# Side-chain swaps in a nanobody against a Rubrivivax lysozyme inhibitor domain protein

The starting design was a nanobody modelled against the strands of a C-type lysozyme inhibitor domain-containing protein from Rubrivivax. Every structure and binding effect described here was predicted by computation, not measured.

Target sequence: MKRLVFFAPVAATACAAPTVDEIHALFACDDGRTLDVVFVPERELARLAWDGDTLELPQQRTGSGYAYSNGRVGLRGKGTELQLEIGRRVPVDCREVRRKPLAER

Starting design: DVQLQESGGGSVQAGGSLTLSCTASGLGGGKNLMGWYRQAPGKERELIATILDNGDANYKDSVQGRFIITRDNTGDNTKSTVTLQMNRLKPEDTAVYYCNTQTVGFGGATWGQGTRVTVSS

Here is the predicted structure of the unmutated complex.
């Protein structure tokens, strides 16, 4: 009397990667800086590359366009144009030079 | 060290053309954005055109259709030449023109010395 036990390995094949819609945008500013921004609409935030770090900027209410700020650094824009706001300084005008959804990454 | 050299500035009558050139050397081989800026007398410096290392260009509305930015890189991306063809020049285009380069995602930028463009009416 022989028992054959089949342990088929579970083929863990279709673990779909989580998809989060992120919009990667690059802006060039009048003061010569480049802003590397990732908008994450589902999380109501933007991530801004800043001197080797990343700032998280919560979405703010606005009448038109968009606004993101952590209270010190802010992005306020509409269409392809935005203003970079740093503290109480005069806002810096910036223009989008690239926009790319990152859905496949 | 990154070095930038602008050339091609000068005086021209309204309706004329000029070609500015910017040669960048000592680039680190990463992605860079190169751009042309200008500063008119008594005004703030403004960005007028950009070009990525892959050749994608962007223009401020005031120069769109009149100015053409192009870029030629060495195969290892350590040297680039960026050209700004300026057509149908207006007196309002009178400014010092600056070339700029930055590595994408970092705050540091390298500026040229500037080249003066004068457009007479």
């Amino acid at each position: 009397m022989k028992r054959l036990v089949f342990f088929a390995p579970v083929a863990a094949t279709a673990c779909a990667a989580p998809t989060v819609d992120e919009i990667h945008a690059l802006f060039a500013c009048d003061d010569g800086r480049t802003l590397d921004v990732v908008f994450v609409p589902e999380r109501e935030l933007a991530r801004l590359a800043w001197d080797g770090d990343t700032l998280e900027l919560p979405q703010q209410r606005t009448g038109s366009g968009y606004a993101y700020s952590n209270g010190r650094v802010g992005l306020r824009g509409k269409g392809t144009e935005l203003q970079l706001e740093i503290g109480r300084r005069v806002p810096v005008d910036c223009r989008e030079v690239r926009r790319k959804p990152l859905a496949e990454r | 060290d990154v070095q930038l050299q602008e050339s091609g500035g000068g005086s021209v009558q309204a309706g004329g053309s000029l070609t500015l050139s910017c040669t960048a050397s000592g680039l680190g081989g990463g992605k860079n954005l190169m751009g042309w800026y200008r500063q008119a007398p008594g005004k703030e410096r403004e960005l007028i055109a950009t070009i990525l290392d892959n050749g994608d260009a962007n223009y401020k509305d005031s120069v769109q259709g009149r100015f053409i930015i192009t870029r030629d890189n060495t195969g290892d991306n350590t040297k680039s030449t960026v050209t700004l063809q300026m057509n149908r020049l207006k007196p309002e285009d009178t400014a010092v023109y600056y070339c700029n380069t930055q590595t994408v995602g970092f705050g540091g930028a390298t500026w040229g010395q500037g080249t003066r463009v004068t457009v007479s009416s």

Numbering is sequential along each chain rather than by an antibody scheme, and residues belong to the binder unless marked as the target's. Framework residues Y37, L47 and W111 lay against the target's A28–G32 stretch. In CDR3, Q102 hydrogen-bonded to target G32 and T34, and V104 rested on target L26. From CDR2, T50 and N58 met target V97, and L52 met target R98, whose positive charge lay close to that of K31 in CDR1.

## N100G

The CDR3 swap N100G lowered predicted affinity. N100 had only grazed target G32, yet the variant could not be placed reliably. Glycine may have loosened the base of the loop. The starting sequence remained the working design.

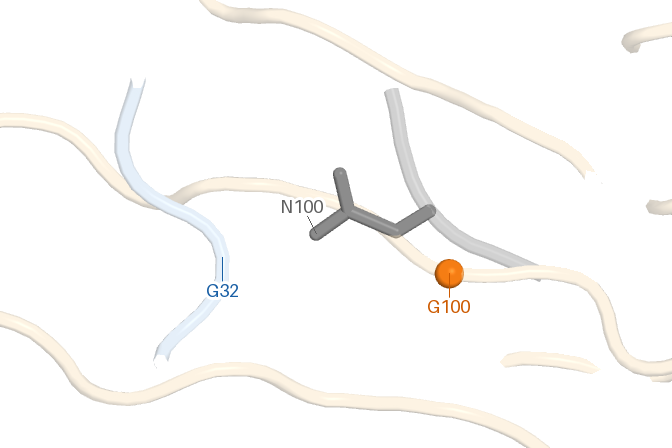
N100G beside target G32, with the old side chain in gray, the new residue in orange and the target in blue. Dashes in these pictures mark polar contacts in a single prediction; the text counts only contacts that most of the models share.

## N54D, D56E and F106W

Combining N54D and D56E in CDR2 with F106W in CDR3 raised predicted affinity. N54 and D56 had made only marginal contact with target R98, whereas D54 and E56 formed salt bridges to it. F106 had lacked a steady partner, while the larger indole of W106 lay against target W50 and D51. Charge pairing and added surface could both have helped. This variant became the working design.

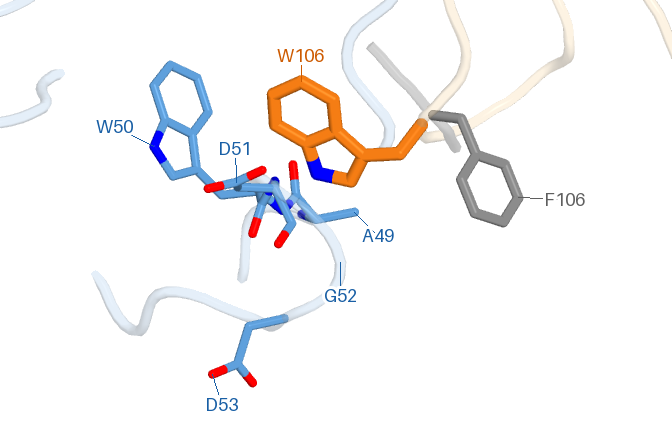
F106W beside target residues A49 to D53.

## D54S, E56R and N58I

The predicted effect of D54S, E56R and N58I, all in CDR2, was strongly negative. The swaps removed the acids paired with target R98, introduced a like charge nearby, and replaced an asparagine that now hydrogen-bonded to the backbone of target V97. No dependable pose emerged, and the variant was dropped.

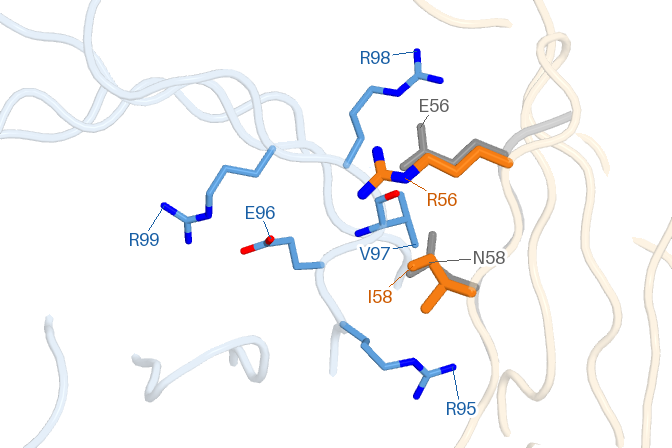
N58I and E56R laid onto the earlier pose, beside target R95 to R99.

## L52A, N58P and Q102V

With L52A and N58P in CDR2 and Q102V in CDR3, predicted affinity was far lower. The original residues had contacted target R98, V97 and G32–T34, respectively, and the variant had no reliable placement. Alanine offers less packing surface, proline constrains the backbone, and valine lacks a hydrogen-bonding side chain, so any of them could have contributed. None was kept.

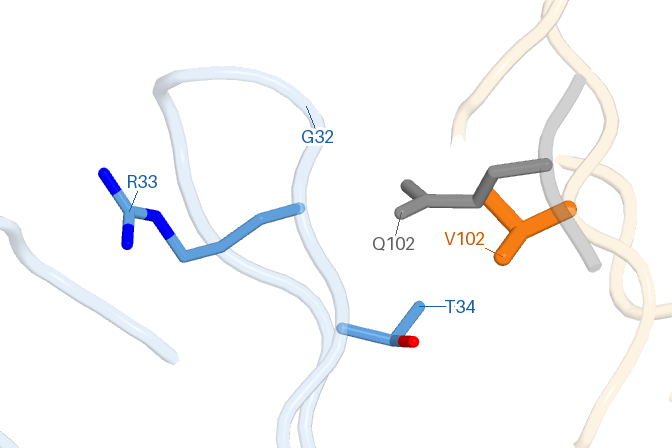
Q102V beside target G32, R33 and T34.

## D53N

D53N in CDR2 had a negative predicted effect and was not retained. Neither the acid nor the amide held a steady contact with the target, so the contacts did not explain the loss.

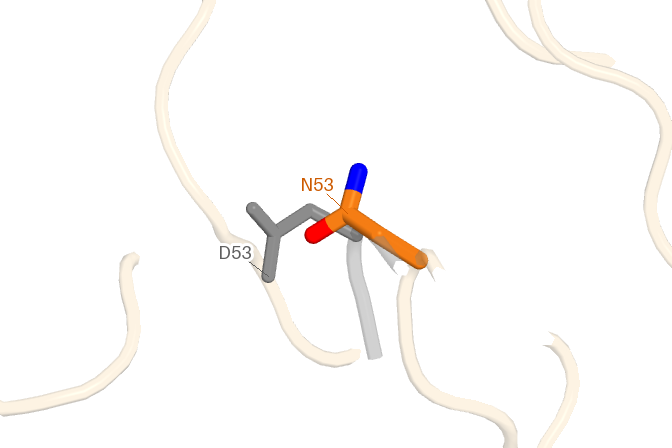
The binder's D53N swap, with no target residue near enough to draw.

## K31E, T103R and W106R

K31E in CDR1, with T103R and W106R in CDR3, left predicted affinity about the same. Unlike K31, E31 formed a salt bridge with target R98, but D54 and E56 lost theirs. Neither new arginine found a steady partner, ending the light contact of T103 with target T34 and the packing of W106 against target W50 and D51. D61 also approached the like-charged target E81. Gains and losses may have cancelled, and the working design stood.

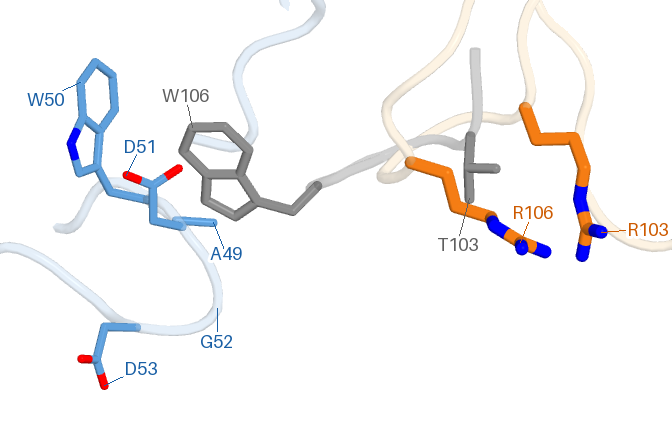
W106R and T103R, with target residues A49 to D53.

## N58L

On its own, N58L in CDR2 made predicted affinity far lower. N58 had rested against target V97 and hydrogen-bonded to its backbone, whereas the leucine variant could not be positioned with confidence. Leucine is similar in size but nonpolar, suggesting that this site suited a polar amide. N58 stayed.

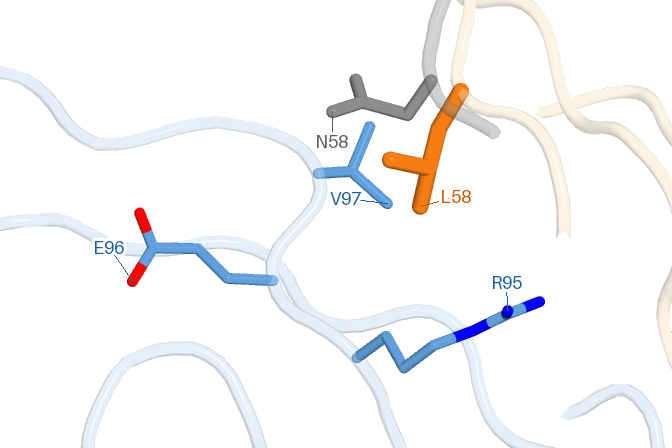
N58L beside target R95, E96 and V97.

## D54K

The CDR2 charge reversal D54K had a strongly negative predicted effect. It replaced a salt-bridge partner of target R98 with a positive side chain, and no trustworthy pose remained. Repulsion from that arginine was a plausible cause. D54 was retained.

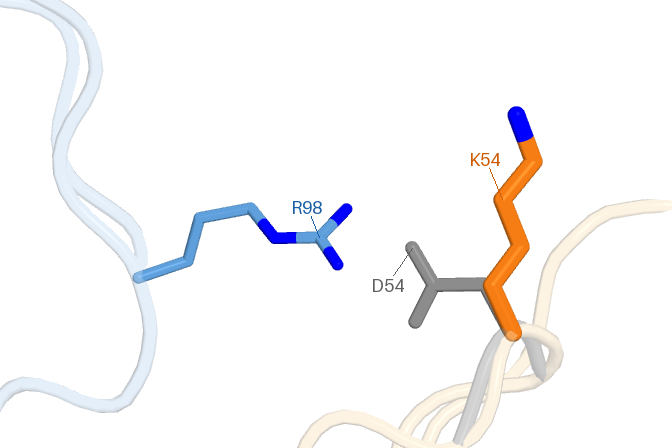
D54K laid onto the earlier pose, beside target R98.

## L52Q, Y59G and N100P

L52Q and Y59G in CDR2, together with N100P in CDR3, sharply lowered predicted affinity. L52 had leaned on target R98, while Y59 and N100 had only brushed target R95 and G32. The variant lacked a reliable pose and was discarded. Lost packing or a backbone disturbed by glycine or proline could have been responsible.

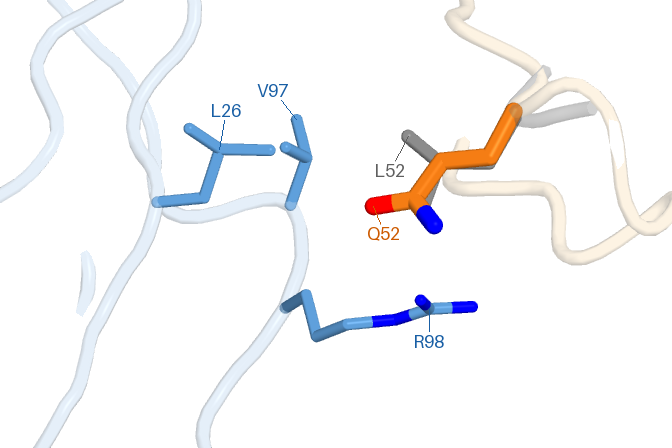
L52Q laid onto the earlier pose, beside target L26, V97 and R98.

## N58I, G105T and W106E

For N58I in CDR2 with G105T and W106E in CDR3, the predicted effect was strongly negative. N58 had bonded to target V97, G105 had skimmed target T34 and D36, and W106 had covered target W50 and D51. The variant could not be placed reliably and was set aside. Given the N58L result, isoleucine alone might have sufficed, although glutamate near target D51 could also have been unfavorable.

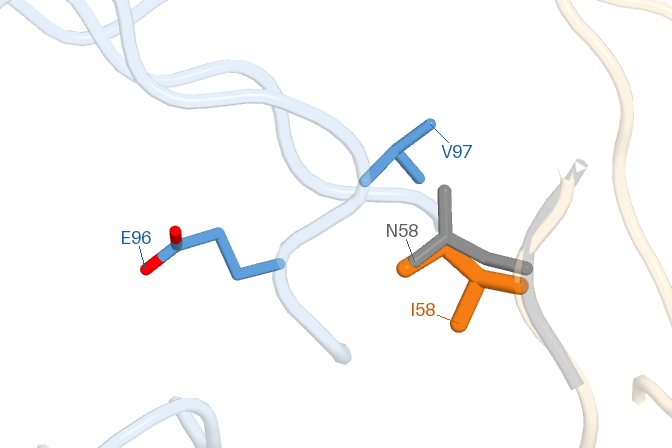
N58I beside target E96 and V97.

## K31E, Q102N and G108S

K31E in CDR1, with Q102N and G108S in CDR3, made predicted affinity far higher. E31 gained a salt bridge to target R98 where K31 had held no steady contact. The shorter N102 kept the hydrogen bonds to the backbone of target G32 and T34 and also bonded to that threonine's side chain. Nearby, V104 settled against target T34 and D36, and G105 made a backbone-to-backbone hydrogen bond with target T34.

Position 108 had no steady contact before or after, and N58 lost its bond to target V97, so that particular bond appeared dispensable. The shorter amide may have drawn CDR3 closer to the target strand, but no swap was isolated. All three entered the working design.

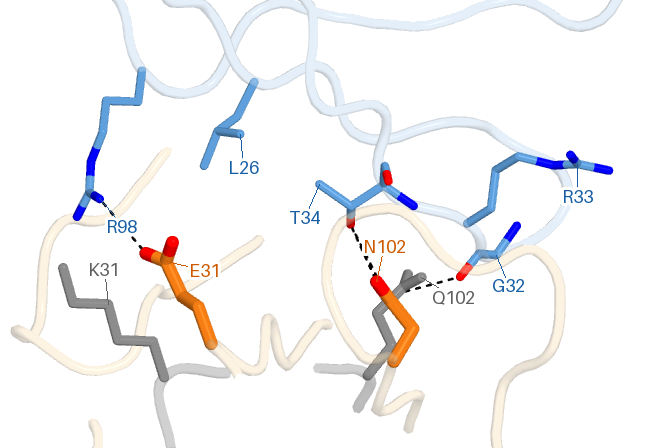
Q102N and K31E, with target L26, G32, R33, T34 and R98.

## D54R, E56D and N102Q

D54R and E56D in CDR2, with the CDR3 reversion N102Q, lowered predicted affinity. Neither R54 nor D56 maintained a salt bridge to target R98. Q102 preserved the hydrogen bonds to target G32 and T34, but V104 lost its packing against target T34 and D36, as did L52 against target L26. Either loop could have accounted for the decline, and the swaps were dropped.

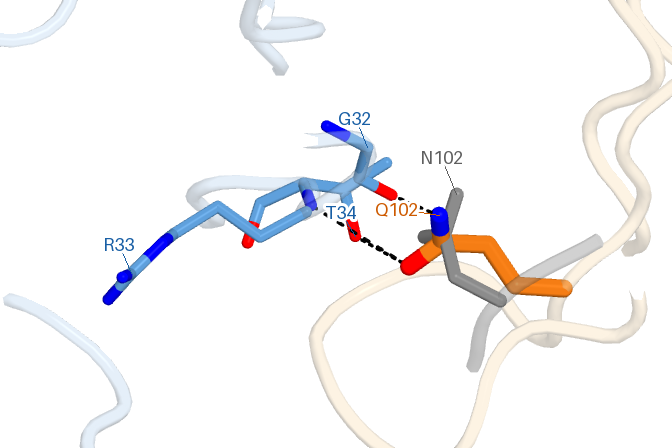
N102Q beside target G32, R33 and T34.

## G105Y

The predicted effect of G105Y in CDR3 was strongly negative. G105 had made backbone-to-backbone hydrogen bonds with target T34 and D51, whereas tyrosine merely grazed target W50. Y37 also lost its bond to target C29, and L52 and N102 lost packing contacts. The close backbone approach probably left no room for a bulky ring, and glycine stayed.

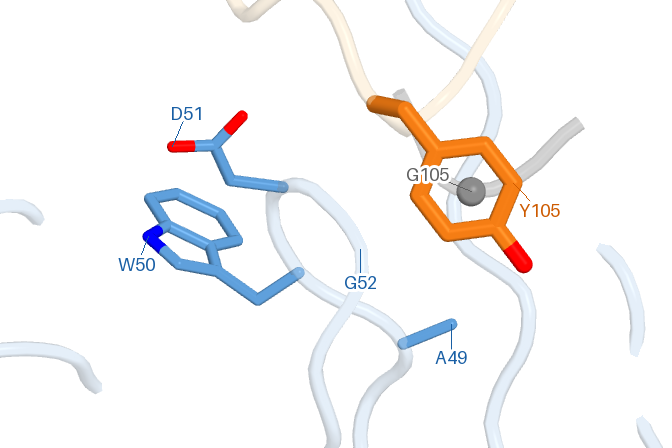
G105Y beside target A49 to G52, with the old binder laid onto the new pose.

## L33F, E56Q and Y59F

With L33F in CDR1 and E56Q and Y59F in CDR2, predicted affinity fell steeply. L33 had rested on target T34, while F33 reached target L26, A28 and V97. Neutral Q56 lost the salt bridge to target R98, and position 59 still only brushed target R95. Although CDR3 gained some packing, Y37 lost its bond to target C29, and L52 and N58 their packing against target L26 and V97. The ring at 33 may have displaced these neighbors. The variant was not kept.

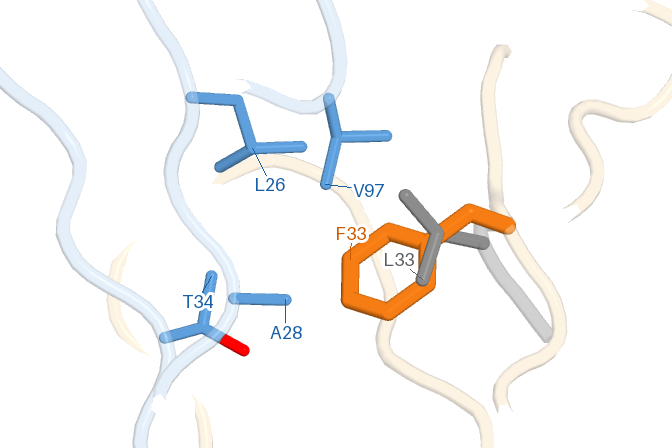
L33F beside target L26, A28, T34 and V97, with the old binder laid onto the new pose.

## L33T, D54A and N102K

L33T, D54A and N102K, one in each CDR, gave far lower predicted affinity. They replaced the leucine against target T34, an acid paired with target R98, and the amide bonded to target G32 and T34. Without a dependable pose, the causes could not be separated. The working design was unchanged.

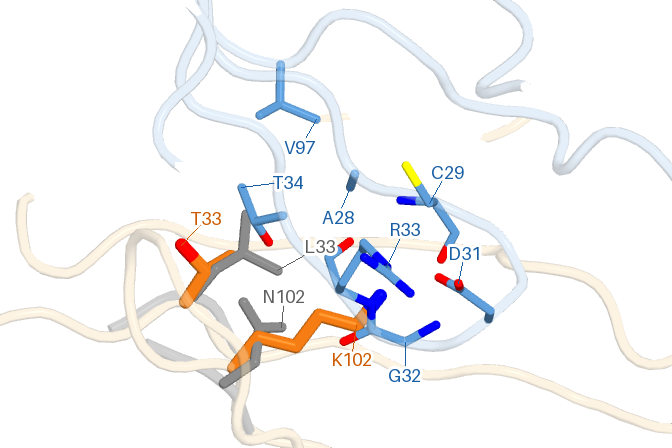
N102K and L33T laid onto the earlier pose, with target A28, C29, D31 to T34 and V97.

## T103R

Alone, T103R in CDR3 had a positive predicted effect. Neither threonine nor arginine contacted the target steadily, and W111 lost its packing against target D31, so the contacts left the gain unexplained. R103 joined the working design.

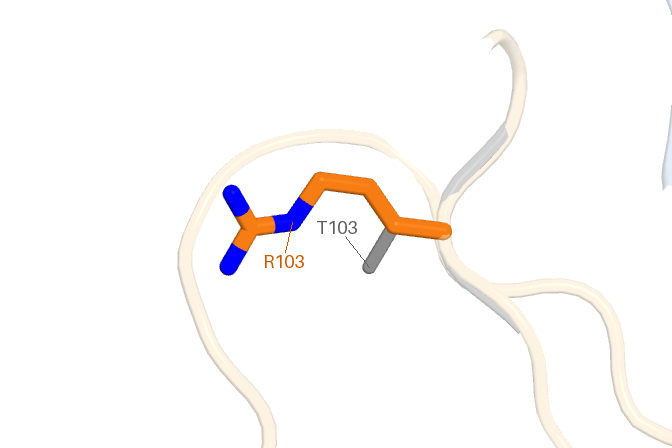
T103R, with no target residue near enough to draw.

## L33S, N102D and G105I

L33S in CDR1, with N102D and G105I in CDR3, made predicted affinity much lower. L33 now touched the target only lightly, but N102 had bonded to target G32 and T34, and G105 to target T34 and D51. The variant had no reliable pose and was discarded. Aspartate lacks the amide's hydrogen-bond donor, and isoleucine may have crowded the neighboring backbones.

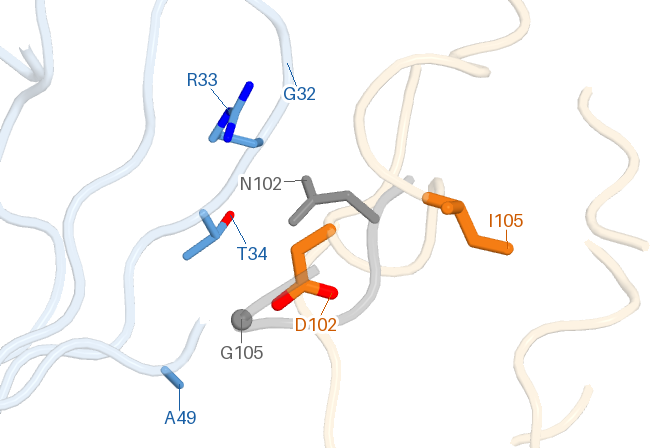
N102D and G105I laid onto the earlier pose, with target G32, R33, T34 and A49.

## Y59E, G105Y and W106R

Together, Y59E in CDR2 and G105Y and W106R in CDR3 had a strongly negative predicted effect. Y105 lay against target D36 in place of the glycine's backbone bonds, and N102 lost its bond to the backbone of target T34. R106 gave up the packing against target D51 and G52, and E59 a faint contact with target R95. N58 regained its bond to target V97, but the outcome resembled that of G105Y alone, and nothing was carried forward.

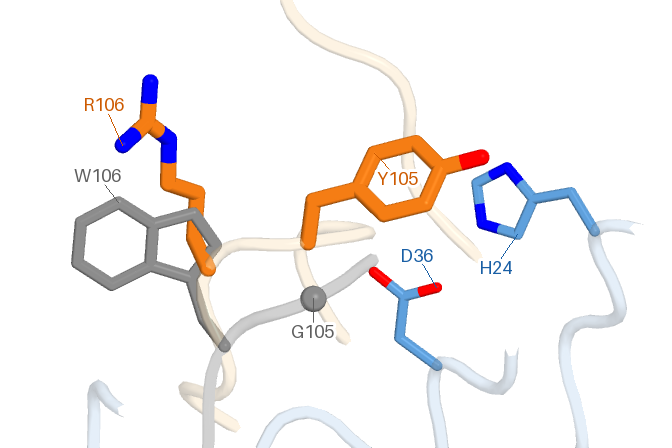
G105Y and W106R with target H24 and D36, the old binder laid onto the new pose.

## L33H

The CDR1 swap L33H left predicted affinity far lower. Leucine had lightly touched target A28, T34 and V97, whereas histidine pressed against target T34. L47 and N58 gained hydrogen bonds, but target R98 lost its salt bridge with E31 and its packing with E56. As with phenylalanine, a ring here may have shifted the surrounding interface. L33 was retained.

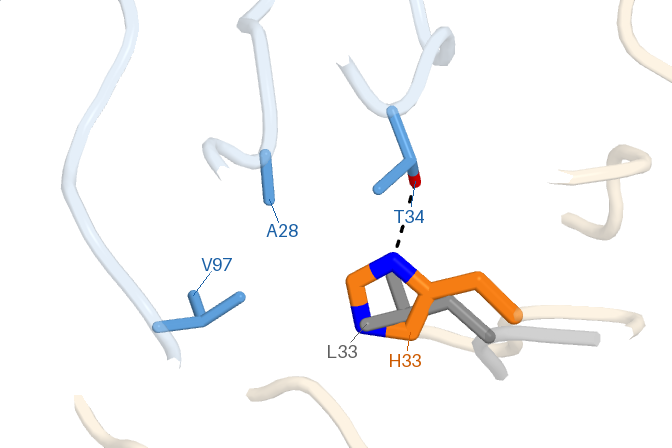
L33H beside target A28, T34 and V97.

## The resulting design

The best design carried K31E, N54D, D56E, Q102N, T103R, F106W and G108S. Its predicted affinity was far higher than that of the starting design, and its interface was modelled with confidence.

Final sequence: DVQLQESGGGSVQAGGSLTLSCTASGLGGGENLMGWYRQAPGKERELIATILDDGEANYKDSVQGRFIITRDNTGDNTKSTVTLQMNRLKPEDTAVYYCNTNRVGWGSATWGQGTRVTVSS

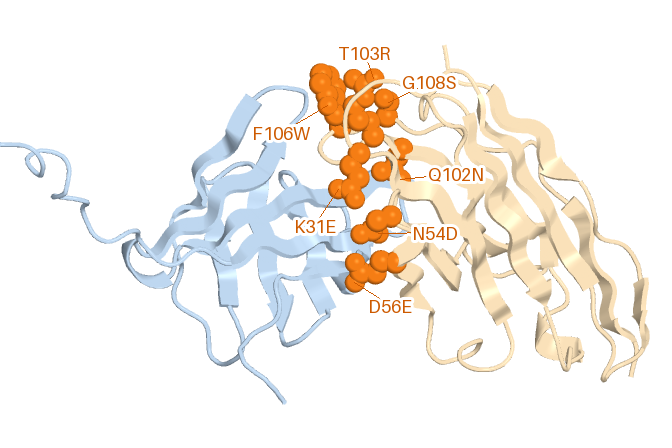
The final complex, with the target in pale blue, the binder in pale orange and side chains that differ from the start as orange spheres.

## What the predictions favored

Along target G32–T34, the predictions favored a closely fitted CDR3. This meant a short amide at 102, valine at 104 against target T34 and D36, and glycine at 105 for backbone bonds to target T34 and D51. Tryptophan at 106 covered target D51 and G52, and arginine at 103 helped without a steady contact. The unvaried framework residues Y37, L47 and W111 held the target's A28–G32 stretch.

Around target V97 and R98, the predictions favored packing from T50 and L52, a polar asparagine at 58, and acids at 31, 54 and 56. In the final model, E31 held the salt bridge to target R98, E56 lay against that arginine, and N58 hydrogen-bonded to target R95.

Single swaps argued against a positive charge at 54, a hydrophobic residue at 58, bulk at 105, histidine at 33, asparagine at 53 and glycine at 100. The last three replaced residues with little or no target contact, so sparse contact did not mean that a position was free to change.